# Swapping side chains on a minibinder for TsaE

TsaE is a bacterial protein that helps make threonylcarbamoyladenosine, a modified nucleoside in tRNA. The site considered here combines a glycine-rich loop, a pair of aromatic residues with charged neighbors, and a largely nonpolar helical patch.

Target sequence: MSRKRSENPSPQQGEGEIAVGTVWHTQSPEETEAIGVWLAGQLQPDTLILVSGALGVGKTTLIRGLCRALGINEPIRSPTFTLVNEYTIRRPPTLAGLPLFHLDLYRIETAEQLRTLGLEELLERGGITVIEWGELLPALGFDYTPRHLWRITLQLQPDESRLIELVSG

The binder is an 87-residue protein with three helices.

Starting sequence: GLTIRKQLEQIYDEARAELPEAAHERLDRIQEEFKQKMVNLLVRLLELEKGDPGDEEVQRRIAEVERRMAALLGQMRARIAALKAAQ

Predicted complex (target, then binder):
């Protein structure tokens, strides 16, 4: 099972700041969504995805592409107020029937709030968990070691393109 | 008291109610910019709070970050005022 050996993303594009990651540059929402579709093809059960980024307009687009590829037909909306949205994955066969949890930690202030939310229990269900504002998770000191961890960073560039970086591990 | 994150959300909610639909995409971009600025400062604050609470340098840096977080309120209001004036 290959991780970052894709013939499309290349380490030689990311000098210095991308030692082991996969990097994309996108010029449109359609391209950003396509990255989400590609990422879904790399997923394994029990994967935690922490999404962070500068200025918005890319995170939800990426997540929609990922969810669409997993056969999630419901509208994908940021769970800003609900904190957690749950979906059922329909494809591929290796993931079918597992949950996808979509979280937004912007309003979380303490590790105790994460425990009250039941985050560890959600993670133990063995599905896919996607967390917006995911940089807050380690900063809050939440002690959990997932089987597969992805950190995805989106950065708006001066020309309005997006730099999208994936670091696994 | 009301947290600064909740105050940023209140500023956004009030502006959204006042602005025409045509301005909502630009207002949403302003909100996302300030949410990102706030989260960057909050991450720094949480890391500083892991330090020794009796350390005066740690406390000075915490106070500086908190001042910068509070300043975001005025900065967001100014950006929204500029958006309203452009309508």
């Amino acid at each position: 099972m290959s991780r970052k050996r894709s013939e499309n993303p290349s380490p030689q594009q990311g000098e210095g700041e991308i030692a082991v990651g996969t990097v994309w540059h996108t010029q449109s929402p359609e391209e950003t969504e396509a990255i989400g579709v590609w990422l879904a093809g790399q997923l394994q059960p029990d994967t935690l995805i922490l999404v962070s980024g500068a200025l918005g307009v890319g995170k939800t687009t990426l997540i929609r592409g990922l969810c669409r590829a997993l056969g999630i037909n419901e509208p994908i909306r940021s769970p800003t107020f609900t904190l957690v949205n749950e979906y059922t994955i329909r494809r591929p066969p290796t993931l079918a029937g597992l949950p996808l949890f979509h979280l937004d930690l912007y309003r979380i202030e303490t590790a105790e709030q994460l425990r009250t939310l039941g985050l560890e229990e959600l993670l133990e269900r063995g599905g896919i968990t996607v967390i917006e504002w995911g940089e807050l998770l380690p900063a809050l000191g939440f002690d959990y070691t997932p089987r597969h961890l992805w950190r995805i960073t989106l950065q708006l560039q001066p020309d309005e393109s997006r730099l999208i970086e994936l670091v696994s591990g | 008291g009301l947290t600064i994150r909740k105050q940023l959300e209140q500023i956004y909610d009030e502006a959204r109610a006042e602005l025409p639909e045509a301005a909502h995409e630009r207002l949403d971009r302003i909100q996302e910019e300030f949410k990102q600025k706030m989260v960057n400062l909050l991450v720094r604050l949480l890391e500083l709070e892991k330090g020794d609470p009796g350390d005066e340098e740690v406390q000075r840096r915490i106070a500086e970050v908190e001042r910068r977080m509070a300043a975001l309120l005025g900065q967001m209001r100014a950006r929204i005022a500029a958006l309203k004036a452009a309508q």

Every structure here is a prediction, and every effect on binding is computed from those models rather than measured.

At the start, the binder's second helix supplies most of the interface. Its Glu32 and Gln36 meet the target's glycine-rich stretch, Lys35 and Val39 lie against target Tyr106 and Trp133, and Leu42, Val43 and Leu46 cover the helical patch from Glu135 to Leu140. From the first helix, Arg5 hydrogen-bonds to the backbone of target Tyr106 and Ile108, while Glu9 forms a salt bridge with target Arg107.

Each trial modifies the best design so far, the incumbent, and is compared with it.

## Trial 1: Ile80 to Val

Shortening Ile80 to Val in the binder's third helix ranks worse, so the starting design stays. Ile80 has no lasting contact with TsaE, and the variant cannot be placed reliably on the target. The contacts offer no explanation, though losing a methyl group might loosen the binder's own packing.

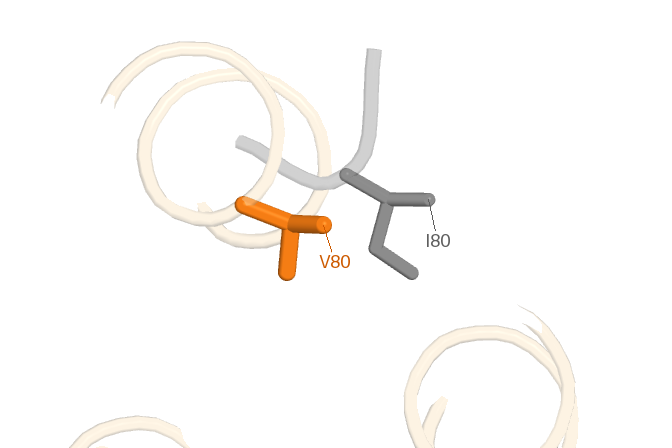
Ile80 to Val, with the old side chain in gray and the new in orange; target residues, blue in close-ups, are too distant to appear. Throughout, dashed lines are the polar contacts of just the one model drawn; only those that persist from model to model count as bonds in the text.

## Trial 2: Leu42 to Phe, Gly51 to Leu, Leu73 to Ile

Together, Leu42 to Phe, Gly51 to Leu and Leu73 to Ile are predicted to be beneficial, and all three enter the incumbent. On the second helix, Leu42 rests against target Leu136. The larger Phe keeps that contact and also reaches target Glu109.

Binder positions 51, in a loop, and 73, in the third helix, have no consistent target contact before or after. Wider coverage by the aromatic ring is a plausible reason for the gain, but the swaps arrive together and none can take sole credit.

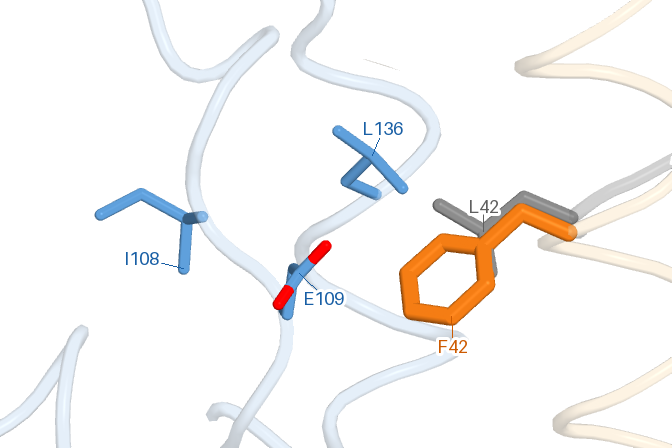
Leu42 to Phe beside target Ile108, Glu109 and Leu136.

## Trial 3: Glu49 to Gln

Changing Glu49 to Gln is predicted to be neutral, and the incumbent keeps Glu. Although this position lies on the second helix, neither side chain engages the target. Removing a charge while keeping the shape appears to matter little here.

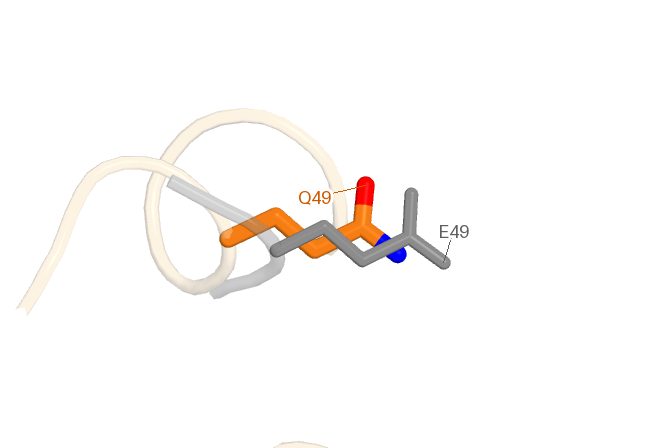
Glu49 to Gln, with no target residue near enough to show.

## Trial 4: Glu9 to Asp, Leu46 to Phe, Lys50 to Arg

The predicted effect of Glu9 to Asp, Leu46 to Phe and Lys50 to Arg is strongly negative, and the set is dropped. In the incumbent, Glu9 pairs with target Arg107, Leu46 sits against target Ala139 and Leu140, and Lys50 grazes target Pro138 and Ala139.

The variant has no dependable binding arrangement to inspect. Asp may be too short for the salt bridge, or Phe too bulky for the helical patch. Swaps that preserve charge or hydrophobicity still alter reach and shape.

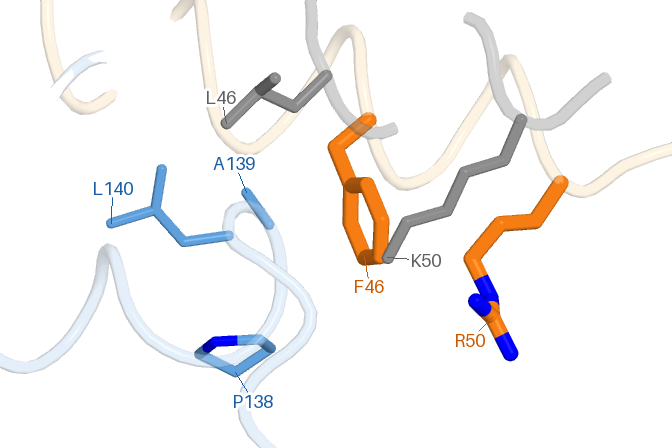
Leu46 to Phe and Lys50 to Arg near target Pro138, Ala139 and Leu140.

## Trial 5: Leu46 to Asn

With Leu46 changed to Asn, the design ranks far worse, and Leu stays. Asn still touches target Ala139 but loses Leu140. A shorter, polar amide is probably a poor partner for these nonpolar side chains.

The effects spread along the interface. Binder Val43 loses target Ala139, and a salt bridge that the incumbent makes between binder Arg29 and target Glu160 disappears. New packing of binder Leu2 against target Glu109, and of binder Glu9 against target Arg107, does not compensate.

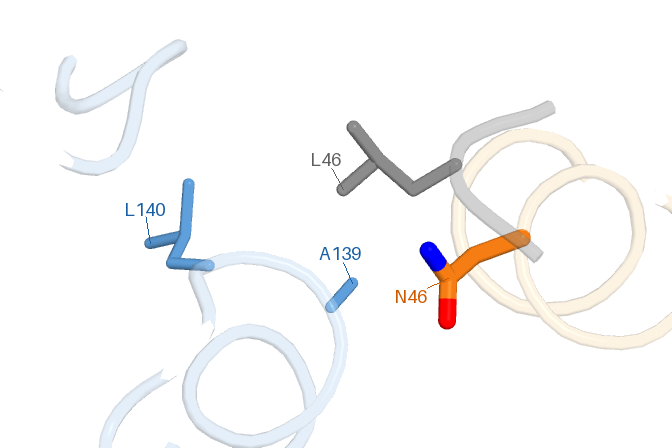
Leu46 to Asn next to target Ala139 and Leu140.

## Trial 6: Val39 to Tyr

Swapping Val39 to Tyr is predicted to weaken binding greatly and is not kept. Val39 occupies the middle of the interface, among target Tyr106, Trp133, Glu135 and Leu136. With Tyr there, the model finds no convincing way to seat the binder. The likely reason is that a space suited to a compact hydrophobic residue cannot hold a phenol ring.

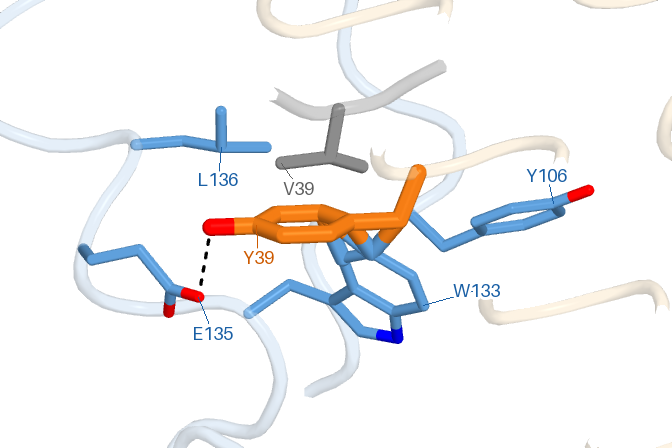
Val39 to Tyr among target Tyr106, Trp133, Glu135 and Leu136.

## Trial 7: Met38 to His

Met38 to His, on the second helix, is predicted to be advantageous and joins the incumbent. Met only brushes target Tyr106, and His makes no persistent target contact. Elsewhere, binder Arg5 now lies against target Arg107, which adds packing but also brings two positive charges together. These mixed changes do not clearly explain the gain.

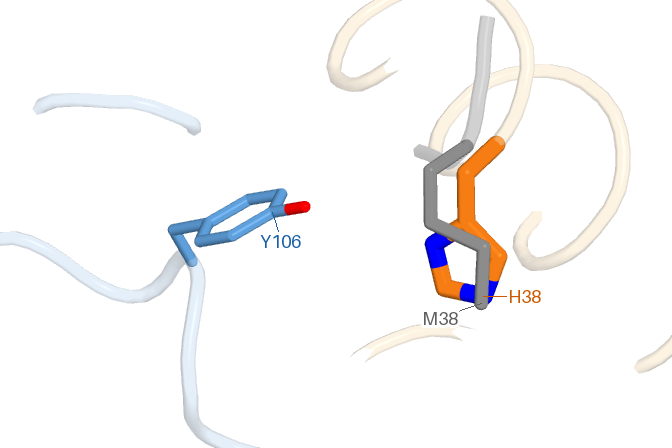
Met38 to His near target Tyr106.

## Trial 8: Met69 to Arg

The swap of Met69 to Arg ranks better and is carried forward. Neither residue has a stable contact with TsaE from this position in the third helix. However, binder His38 now settles against target Tyr106. The benefit may therefore be indirect, perhaps through a small adjustment in how the binder's helices sit together.

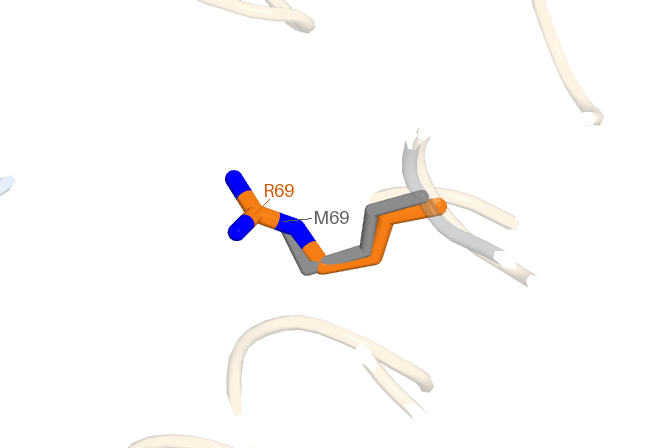
Met69 to Arg, with the target too far away to be drawn.

## Trial 9: Glu9 to Leu, Lys35 to Glu, Gln36 to Arg

Combining Glu9 to Leu, Lys35 to Glu and Gln36 to Arg is predicted to be highly damaging, so the incumbent stands. The variant's position on the target is uncertain, leaving only the old contacts to reason from.

Leu cannot reproduce Glu9's salt bridge to target Arg107. Glu shortens and reverses the charge of a side chain that lies along target Tyr106 and Trp133. Arg replaces a Gln fitted against target Gly53, Ala54 and Trp133, with hydrogen bonds to Glu135 and the Ala54 backbone. Any of these changes could contribute.

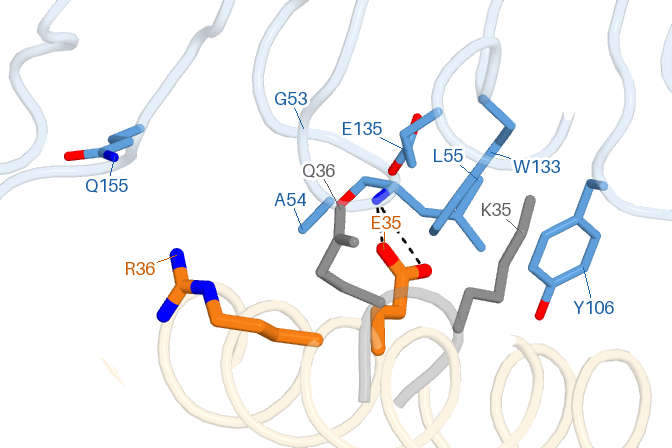
Lys35 to Glu and Gln36 to Arg, with target residues including Gly53, Ala54, Tyr106, Trp133 and Glu135.

## Trial 10: Arg5 to Gln, Lys35 to Glu, Val43 to Tyr

A design carrying Arg5 to Gln, Lys35 to Glu and Val43 to Tyr ranks far worse and is set aside. The binder sits differently on TsaE. Its residue 5 leaves target Tyr106, Arg107 and Glu109 for Phe81. Its residue 35 leaves the aromatic pair for a salt bridge with target Arg64 and contacts with Arg77 and Ser78.

Where Val43 touches target Glu135 and Ala139, Tyr43 instead meets target Leu55, Thr80, Tyr106 and Trp133, hydrogen-bonding to Thr80, Asp104 and Trp133. These contacts look attractive individually, but they belong to another arrangement and apparently do not make up for the one lost.

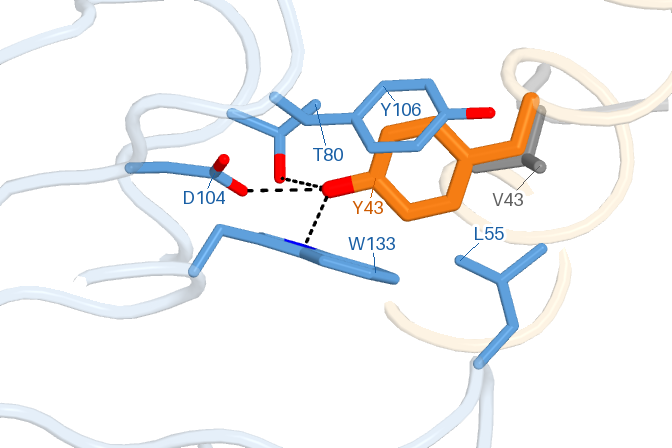
Val43 to Tyr, with the old binder overlaid on the new pose, near target Leu55, Thr80, Asp104, Tyr106 and Trp133.

## Trial 11: Lys35 to His

On its own, Lys35 to His is predicted to be strongly deleterious, and Lys is retained. Lys35 lies across target Tyr106 and Trp133, whereas the His variant yields no trustworthy complex. Lysine offers aromatic rings both a flexible hydrocarbon chain and a positive tip. Histidine, being shorter, stiffer and mostly uncharged, probably cannot fill that role.

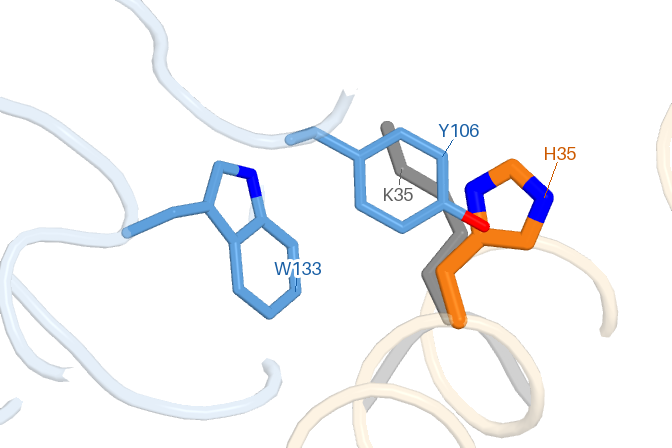
Lys35 to His, with the variant overlaid on the earlier design's pose, beside target Tyr106 and Trp133.

## Trial 12: Arg5 to Ile

For Arg5 to Ile, the predicted effect is negative, and the incumbent is unchanged. Arg5 rests against target Tyr106 and Arg107 and forms a salt bridge with Glu109. Ile touches Tyr106 and Glu109 but has no charge to pair with the latter, which may explain the decline. Binder Val43 also loses its contact with target Glu135.

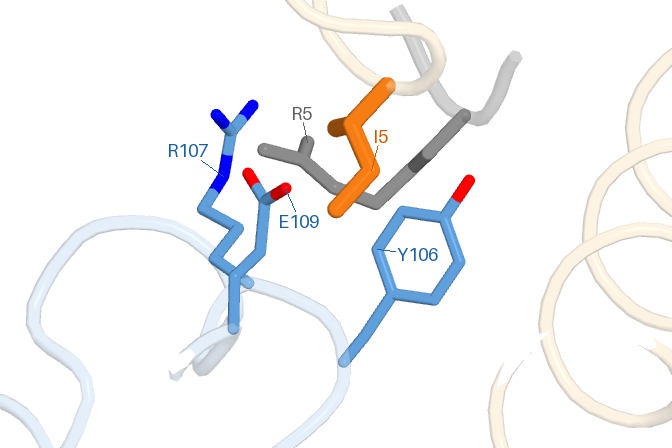
Arg5 to Ile beside target Tyr106, Arg107 and Glu109.

## Trial 13: Glu47 to Tyr

Glu47 to Tyr is predicted to be tolerated, ranking about level with the incumbent, which stays. Near the end of the second helix, Glu47 only skims target Pro138 and Ala139. Tyr makes fuller contact with Ala139, but extra packing at this edge of the site seems to add little.

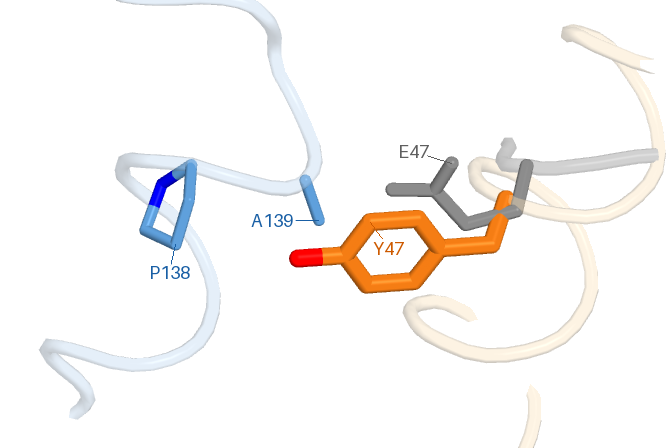
Glu47 to Tyr near target Pro138 and Ala139.

## Trial 14: Arg5 to Tyr

Changing Arg5 to Tyr is predicted to weaken binding, so Arg remains. The ring contacts target Tyr106, Arg107 and Glu109, and binder Arg29 gains a contact with target Leu156. As with Ile, though, the salt bridge to Glu109 is gone. Touching the same neighbors appears to be no substitute for pairing charges.

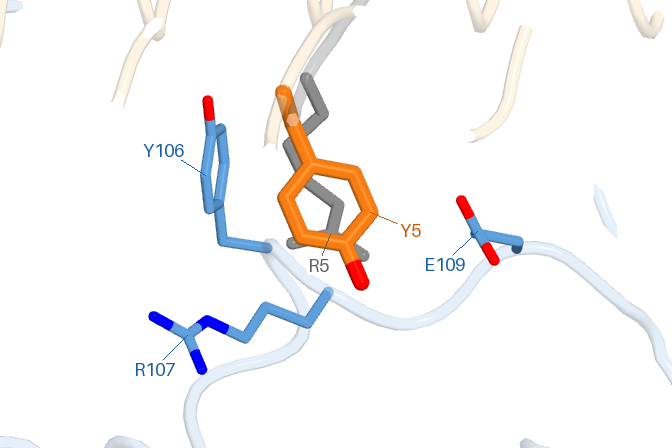
Arg5 to Tyr against target Tyr106, Arg107 and Glu109.

## Trial 15: Glu32 to Pro, Gln36 to Glu, Glu47 to Pro

The combination of Glu32 to Pro, Gln36 to Glu and Glu47 to Pro ranks far worse and is discarded. In the incumbent, Glu32 touches target Gly56, Gln36 hydrogen-bonds to target Ala54 and Glu135, and Glu47 sits at the rim. No reliable placement emerges for the variant.

Proline lacks the backbone hydrogen needed for helical bonding, so two of them could distort the main binding helix. Glu at position 36 also gives up a hydrogen-bond donor and would put a negative charge near target Glu135. This trial cannot separate those causes.

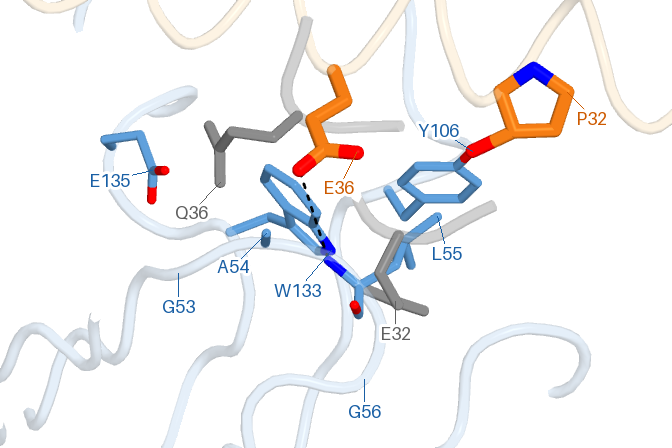
Gln36 to Glu and Glu32 to Pro near target Gly53 through Gly56, Tyr106, Trp133 and Glu135.

## Trial 16: Arg5 to Glu

Reversing a charge with Arg5 to Glu is predicted to be severely damaging, and the swap is rejected. Glu keeps contact with target Tyr106 and forms a salt bridge with Arg107, but now faces the like charge of Glu109. Binder Gln36 also loses its contact with target Gly53 and its hydrogen bond to the Ala54 backbone.

Alongside the Ile and Tyr results, this suggests that position 5 gains more from complementing target Glu109 than Arg107. Removing the positive charge has a cost, and reversing it costs more.

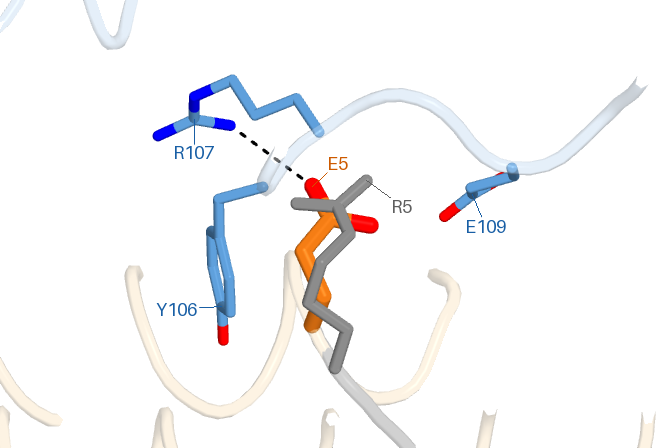
Arg5 to Glu beside target Tyr106, Arg107 and Glu109.

## The final design

The overall best is the incumbent from trial 8, which ranks far better than the start and has a confidently predicted interface. It carries Met38 to His, Leu42 to Phe, Gly51 to Leu, Met69 to Arg and Leu73 to Ile.

Final sequence: GLTIRKQLEQIYDEARAELPEAAHERLDRIQEEFKQKHVNLFVRLLELEKLDPGDEEVQRRIAEVERRRAALIGQMRARIAALKAAQ

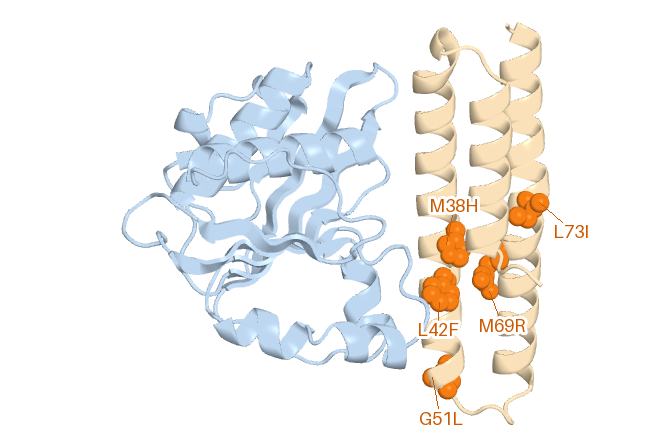
The whole final complex, with the target in pale blue, the binder in pale orange and side chains that differ from the start as orange spheres.

## What TsaE wants from a binder

The predictions favor a helix laid across target Tyr106, Trp133 and the neighboring helical patch. On the binder, that means a long, positive Lys35 against the aromatic pair, a compact hydrophobic Val39 at the center and an aliphatic Leu46 against target Ala139 and Leu140. Gln36 supplies a hydrogen-bonding amide, while Phe42 and Val43 add nonpolar packing, though these three positions are varied only alongside other swaps.

Around that core, the best model pairs binder Arg5 with target Glu109, binder Glu9 with target Arg107 and binder Arg29 with target Glu160. Binder Lys50 hydrogen-bonds to the backbone of target Pro138. The binder's His38 and Arg69 are also favored, possibly for indirect reasons.

The predictions argue against a bulky ring at binder position 39, a short polar residue at 46, and giving up Arg5 or Lys35. Prolines in the binding helix and combinations that shift the binder's pose look risky too. New contacts appear most useful when the central fit and its surrounding charge pairs stay intact.